# A minibinder for LptA, one mutation at a time

The target is the lipopolysaccharide export system protein LptA, from Pseudomonadota.

Target sequence: MKNKYLLFVLLFIIGTSSYALKTDASKPVEITADHATFDQKNMVSVFTGNVVITQGTLVVHSEKGTASQDKEGYQTIQLFGSPVTFSQLNDDGEKTEGQGNNFQYTTKTNLAVLSGRARVKKGDNLVIGDKLTYNTQSQIFTANSTDANGVTTTKSGRVTVILQPNQKAQDGNKQSGINLQ

Starting binder: MKLRMSAEEIEAGFEKAKRASLENSARNGGEHIFALLADAINVPELLRYVLLLHALLIARIIRRFIRDYLGLN

In silico complex, binder last:
Amino acid sequence: MKNKYLLFVLLFIIGTSSYALKTDASKPVEITADHATFDQKNMVSVFTGNVVITQGTLVVHSEKGTASQDKEGYQTIQLFGSPVTFSQLNDDGEKTEGQGNNFQYTTKTNLAVLSGRARVKKGDNLVIGDKLTYNTQSQIFTANSTDANGVTTTKSGRVTVILQPNQKAQDGNKQSGINLQ
Amino acid sequence: MKLRMSAEEIEAGFEKAKRASLENSARNGGEHIFALLADAINVPELLRYVLLLHALLIARIIRRFIRDYLGLN
Repeated sequence: MKNKYLLFVLLFIIGTSSYALKTDASKPVEITADHATFDQKNMVSVFTGNVVITQGTLVVHSEKGTASQDKEGYQTIQLFGSPVTFSQLNDDGEKTEGQGNNFQYTTKTNLAVLSGRARVKKGDNLVIGDKLTYNTQSQIFTANSTDANGVTTTKSGRVTVILQPNQKAQDGNKQSGINLQ
Repeated sequence: MKLRMSAEEIEAGFEKAKRASLENSARNGGEHIFALLADAINVPELLRYVLLLHALLIARIIRRFIRDYLGLN
């Protein structure tokens, strides 16, 4: 009797451990840079010179990075490069990668901005523009491109992505190799 | 420089340092807290935890951006 319940519990725990097998988010964080400083008065960290941050398969490369927290607890990060690059492998083995000259995010507005010849690619999906934005609260995406006349375009034969929460569920099947969102 | 630490250890170390800072502020009651923190907390260890916490923040934000931006098809 006791061994039957023990075996059942072990199978559940093993199954839970398999689901808890970690994506990149649970892996150690590593950072290398030529120089790093922390301004304790202003709660600002600055990393300069061949900045590389890794966590699992996530790789972020920039020339400079900053992270700060204000007195109210709002966090801001910035990355600068020519370009800033980032990549990761998804759980299905599909690579996601992106680049731009500047990345900025703050929890005060929940707005992430990748700018300066910005590109994000996953499988057959590619977004290109001068400025790619994502609001992490509203889940609204924008992509802007300007030509020599200052005209913003989202239709230069490139994919334009607009987030609509129910539309991501797909009619019928998953298709693009993007399975999570 | 090169720093490496698990996310769990980064967060635990930072919370320990933050709690110690708040306790010193409560005892000393003023703007001189940062000088007292430098004496009460090993400054190289505090620096390491803060830099790693900020590296972790950057990694989390970039991962969130990558995941969410291309989650649409």

All structures and binding outcomes here are computed predictions, not measurements.

## Tyrosine in place of Leu53

With tyrosine in place of Leu53 on the binder's second helix, the candidate comes out ahead of the starting design in the prediction. Leucine has no lasting contact with the target, whereas the longer tyrosine just reaches target Gln75. Its hydroxyl may suit that polar neighbor, though so light a touch is a thin explanation. This candidate becomes the current lead.

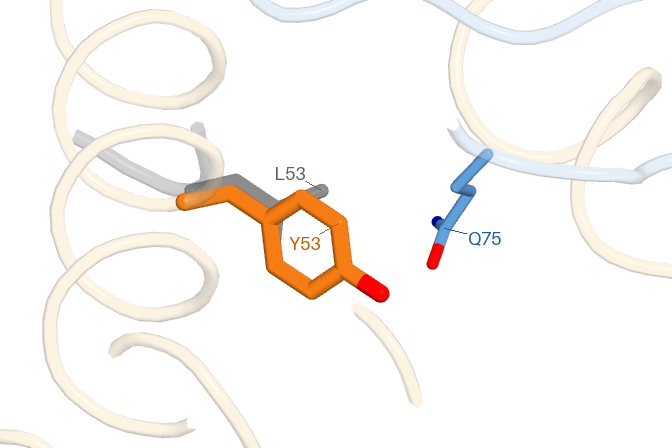
Tyrosine (orange) in place of binder Leu53 (gray), with target Gln75 in blue. Throughout, dashed lines are the polar contacts of just the one model drawn; some don't hold up in repeat predictions, and the text doesn't count them.

## Valine in place of Phe34

Valine in place of Phe34, on the binder's second strand, leaves predicted binding about unchanged. The ring rests against target Phe38, Met43 and Gln69, and the smaller valine keeps none of these contacts. They appear dispensable in this pose, and the current lead stays.

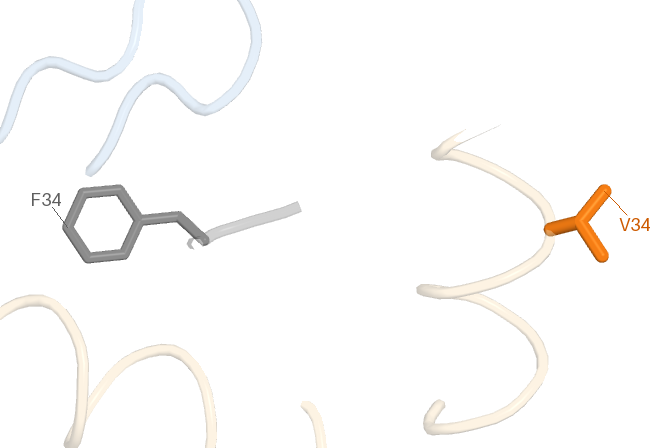
Valine in place of Phe34, with the earlier binder overlaid on the new pose and no target residue near enough to draw.

## Leucine in place of Ala59

The candidate with leucine in place of Ala59, in the second helix, draws level with the current lead in the prediction. Alanine only grazes target Ile53, Gln55 and Leu58, while leucine settles against target Val29, Ile53, Thr54 and Leu58. Elsewhere, binder Tyr69 loses target Tyr134. There seems to be room for extra bulk but no net reward, so alanine remains.

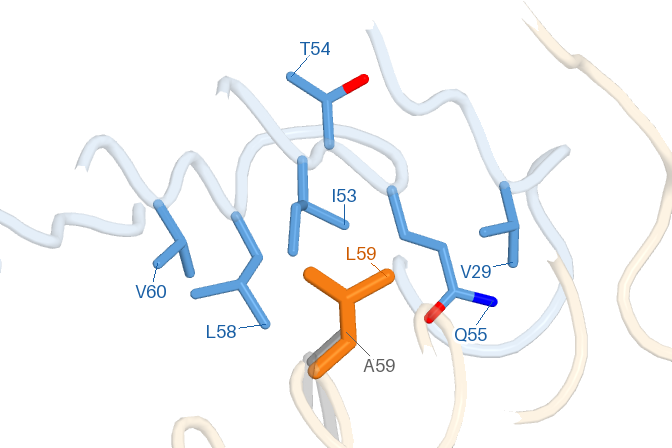
Leucine in place of Ala59, among target Val29, Ile53, Thr54, Gln55, Leu58 and Val60.

## Lysine in place of Ile66

Lysine in place of Ile66, late in the second helix, puts the candidate far behind in the prediction. Isoleucine lies against target Phe86, Gln88 and Thr96. Lysine hydrogen-bonds to target Gln88 and Asn90 but gives up Phe86, and binder Ile62, Phe65 and Tyr69 each lose a contact. Hydrogen bonds that compete with water probably cannot repay the lost hydrophobic packing.

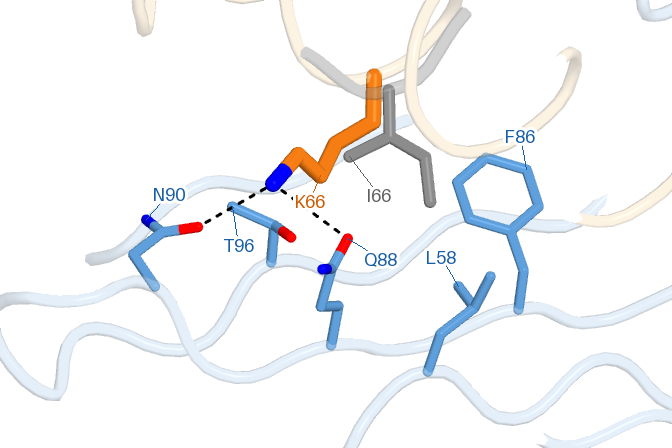
Lysine in place of Ile66, with target Leu58, Phe86, Gln88, Asn90 and Thr96.

## Tyrosine in place of Arg63

A binder with tyrosine in place of Arg63 is predicted to bind more weakly than the current lead. From the second helix, arginine touches target Ala25 and hydrogen-bonds to target Gln55. Tyrosine does neither and leans on target Gln88. A rigid ring probably cannot position a hydrogen-bond donor where the long, flexible arginine can.

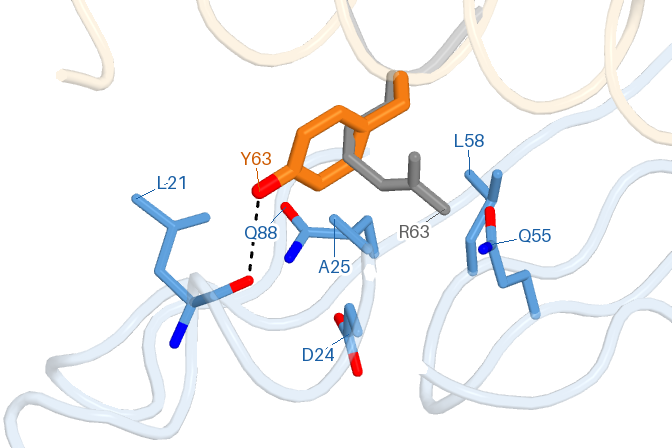
Tyrosine in place of Arg63, with target residues including Ala25, Gln55 and Gln88.

## Methionine in place of Ala7

Methionine in place of Ala7, in the first helix, comes out behind in the prediction. Alanine sits lightly beside target Ala25, Lys27, Pro28 and Gln55. Methionine meets target Ser26, but binder Met1 loses target Phe47 and binder Ile10 loses target Val29. The larger side chain may nudge the binder's N-terminal region out of position.

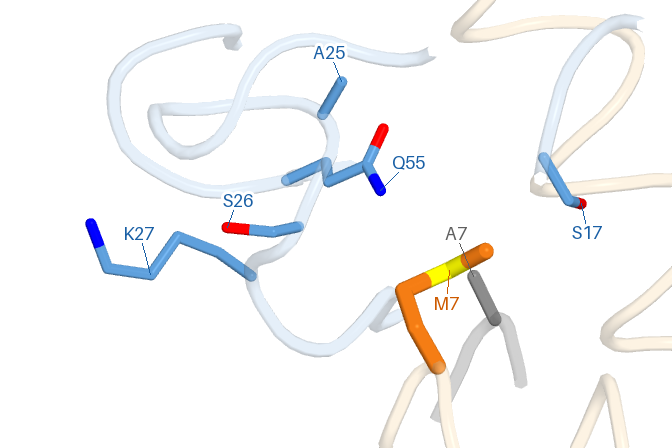
Methionine in place of Ala7, near target Ser17, Ala25, Ser26, Lys27 and Gln55.

## Asparagine in place of Leu51

Predicted binding weakens with asparagine in place of Leu51 in the second helix. Leucine covers target Ala36 and Phe47. Asparagine keeps Phe47 and hydrogen-bonds to target Ser45, but loses Ala36. An amide is costly to strip of water, which probably makes it a poor match for this nonpolar patch.

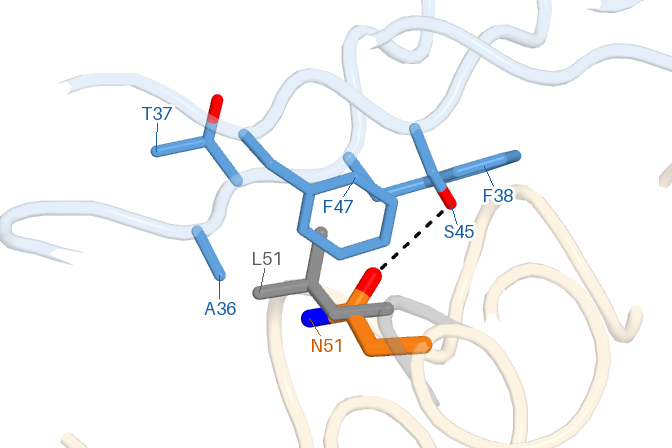
Asparagine in place of Leu51, with target Ala36, Thr37, Phe38, Ser45 and Phe47.

## Serine in place of Tyr69

Serine in place of Tyr69, at the end of the second helix, makes little difference to the prediction. Tyrosine spans target Val127, Leu132, Thr133, Tyr134 and Phe141 and hydrogen-bonds to the backbone of Thr142. Serine touches only target Val120 and Phe141. Binder Phe65 picks up target Leu132 and Phe141, which may cushion the loss. The current lead keeps tyrosine.

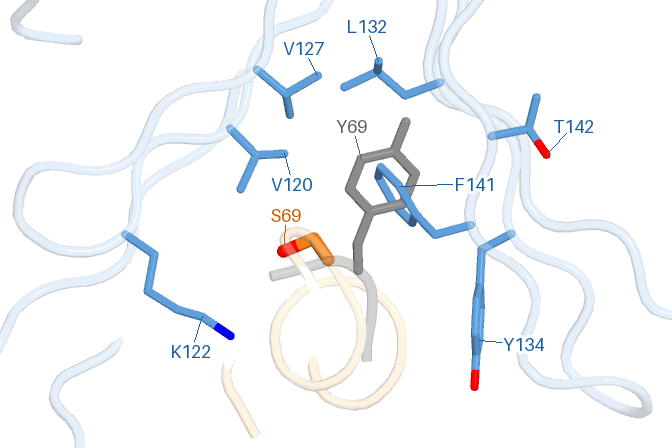
Serine in place of Tyr69, with target residues including Val120, Leu132, Tyr134, Phe141 and Thr142.

## Proline in place of Phe65

With proline in place of Phe65, the candidate is predicted to bind far more weakly. Phenylalanine reaches from the second helix into a pocket lined by target Phe86, Phe103, Ala112, Leu114 and Tyr134, of which proline retains only Tyr134. Proline also lacks the backbone amide hydrogen that a helix relies on. An emptied pocket and a strained helix may both contribute, and this mutation cannot separate them.

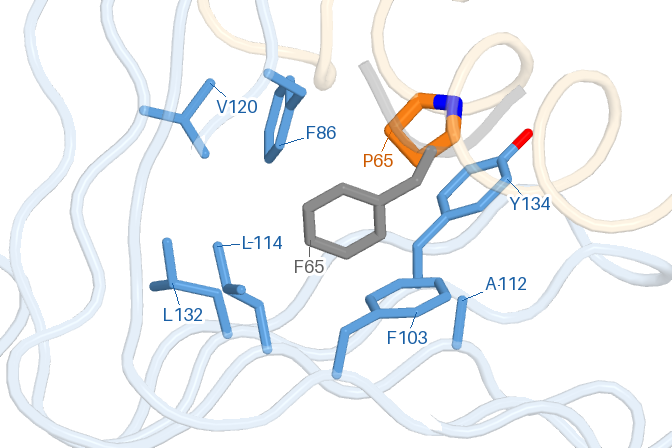
Proline in place of Phe65, with target residues including Phe86, Phe103, Leu114 and Tyr134.

## Tyrosine in place of Phe34

Tyrosine in place of Phe34 roughly ties with the current lead in the prediction and is not kept. Both rings contact target Phe38, Met43 and Gln69, so the added hydroxyl seems to offer the second strand nothing new.

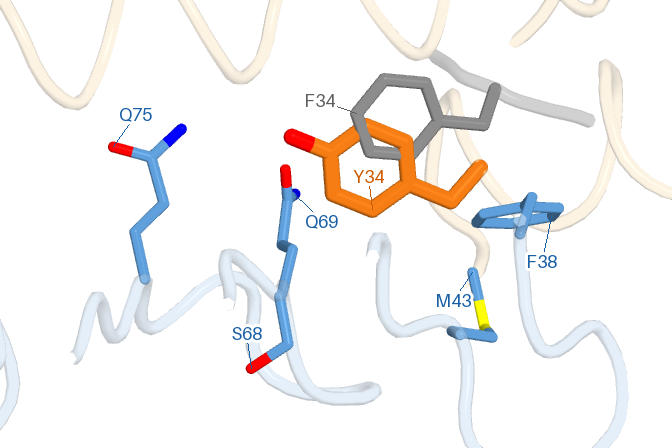
Tyrosine in place of Phe34, beside target Phe38, Met43, Ser68, Gln69 and Gln75.

## Glycine in place of Leu37

Glycine in place of Leu37, in the loop after the second strand, gives a candidate predicted to bind far more tightly. Leucine has no stable target partner, and glycine merely brushes target Asp34 and His35. The larger changes lie elsewhere: binder His32 gains a backbone-to-backbone hydrogen bond with target Gln40, binder Ile33 meets target Asp39, and binder Ser21 meets target Phe38. Binder Leu51 lets go of target Ala36.

Glycine can adopt backbone angles that other residues resist, which may let the second strand line up along the target's strand. A residue can thus matter while hardly touching the target. This candidate, carrying Tyr53 and Gly37, becomes the current lead.

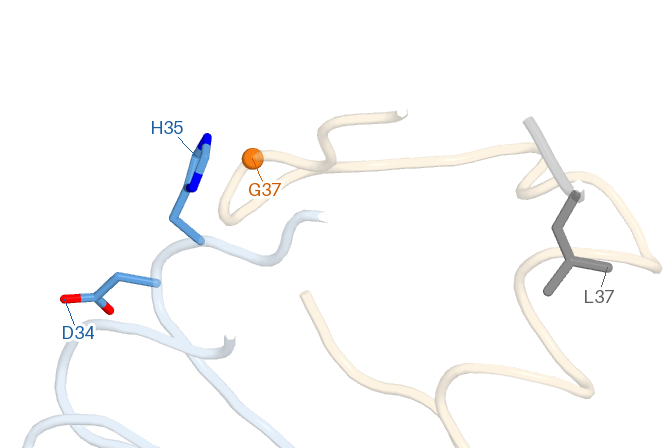
Glycine in place of Leu37, near target Asp34 and His35, with the earlier binder overlaid on the new pose.

## Glutamate in place of Ala35

The prediction hardly moves with glutamate in place of Ala35 on the second strand. Alanine skims target Ala36 and Thr37, while glutamate rests more fully on Thr37 without forming a salt bridge. The charge seems tolerated but unused, and alanine stays.

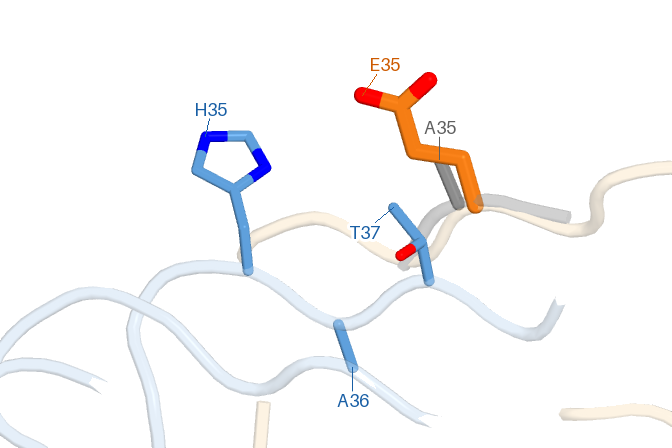
Glutamate in place of Ala35, with target His35, Ala36 and Thr37.

## Aspartate in place of Phe34

Aspartate in place of Phe34 falls behind in the prediction. In the current lead, phenylalanine now touches target Gln40 and pairs its backbone with target Phe38. Aspartate holds neither contact. Binder His32 also loses its backbone bond to target Gln40, and binder Arg4 its salt bridge to target Glu30. Valine and tyrosine suit strands, whereas aspartate is a poor strand former and may loosen the pairing. The comparison is imperfect, because those candidates lack Gly37.

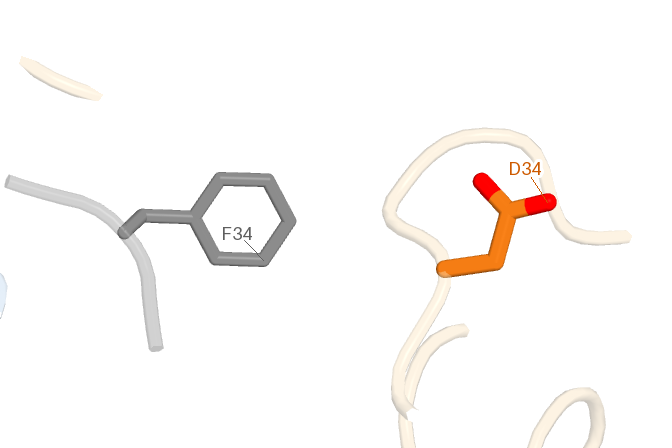
Aspartate in place of Phe34, with the earlier binder overlaid on the new pose and no target residue within drawing range.

## Isoleucine in place of Val50

With isoleucine in place of Val50 in the second helix, predicted binding holds steady. Either branched side chain sits against target Phe38, so the extra carbon appears to add little. Valine is retained.

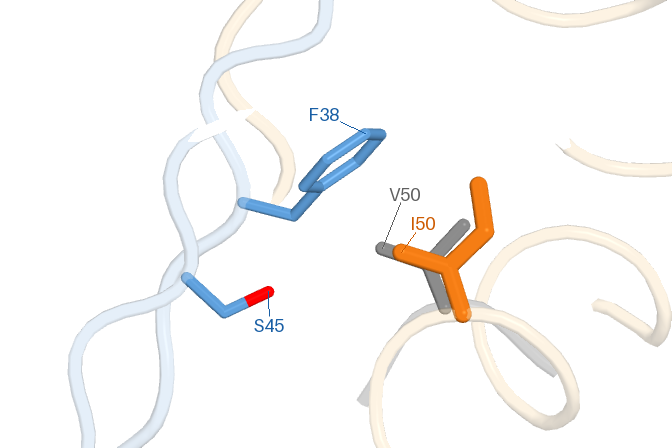
Isoleucine in place of Val50, next to target Phe38 and Ser45.

## Alanine in place of Ser25

Alanine in place of Ser25, in the first helix, yields a candidate predicted to bind more weakly. Serine nestles against target Gln40 and Lys41, and alanine holds neither. Binder Ser21 also loses target Phe38, and binder Ala38 loses target Asp34. The hydroxyl may help seat the helix against this polar loop, although no specific hydrogen bond accounts for the effect.

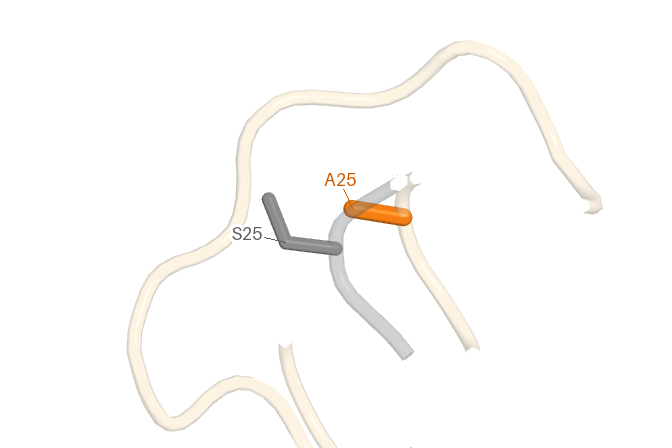
Alanine in place of Ser25, with the earlier binder overlaid on the new pose and no target residue close enough to show.

## Valine in place of Leu47

Valine in place of Leu47 finishes about even with the current lead in the prediction. The shorter side chain still reaches target Phe38 from the second helix, and binder Phe34 gains contact with that same ring. Exact size seems unimportant here, and leucine stays.

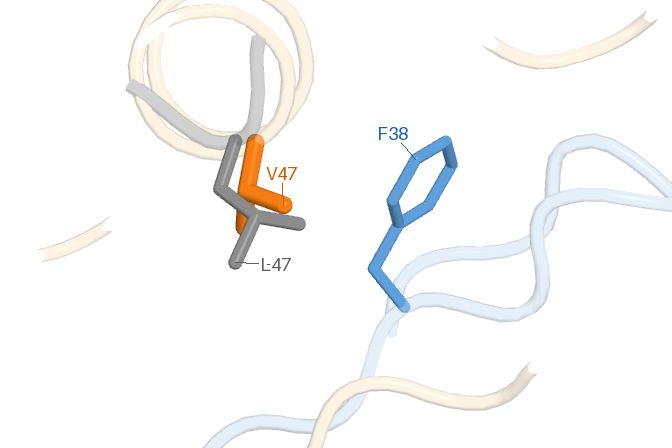
Valine in place of Leu47, beside target Phe38.

## Isoleucine in place of Leu46

Predicted binding is much the same with isoleucine in place of Leu46, also in the second helix. Leucine's contact with target Phe38 disappears, while binder Phe14 meets target Met43 and binder Asn24 hydrogen-bonds to target Gln40. These shifts may offset one another, and the mutation is not carried forward.

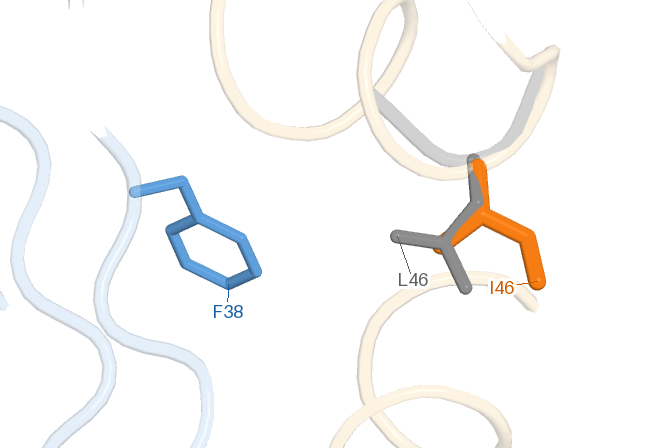
Isoleucine in place of Leu46, with target Phe38.

## What the predictions favor against LptA

The best design overall has glycine in place of Leu37 and tyrosine in place of Leu53. It comes out far ahead of the starting binder in the prediction, and its interface is modelled with confidence.

Final binder: MKLRMSAEEIEAGFEKAKRASLENSARNGGEHIFALGADAINVPELLRYVLLYHALLIARIIRRFIRDYLGLN

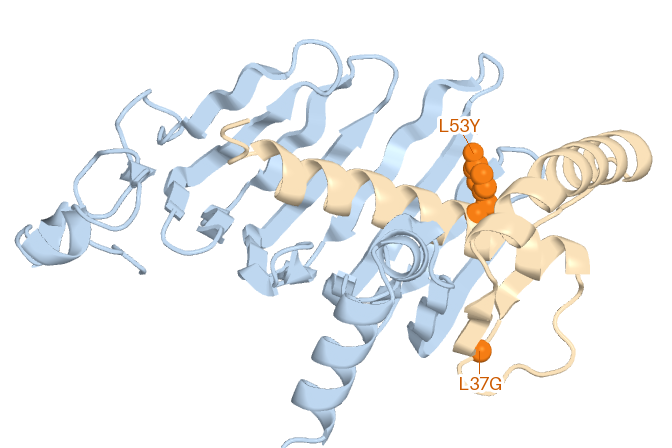
The final complex, with the target in pale blue, the binder in pale orange and the mutated positions as orange spheres.

The predictions favor a hydrophobic helix face laid against the target's strands. On the binder, that means nonpolar side chains at 51 and 66 and a pocket-filling, helix-compatible residue such as phenylalanine at 65. Binder Ile58, Ile61 and Ile62 share this face, though no candidate tests them. Nearby, binder Arg63 is favored for reaching target Gln55, and tyrosine is preferred to leucine at 53.

They also favor backbone pairing, with the binder's first strand along target Val29 to Ala33, and its second strand and flanking loops along target Asp34 to Gln40. Glycine at binder position 37, a strand-friendly residue at 34, serine at 25 and a small side chain at 7 appear to support this arrangement.

Binder positions 35, 46, 47, 50, 59 and 69 tolerate the replacements tried. The predictions disfavor proline at 65, aspartate at 34, bulk at 7, and trading hydrophobic packing for new hydrogen bonds at 51 or 66.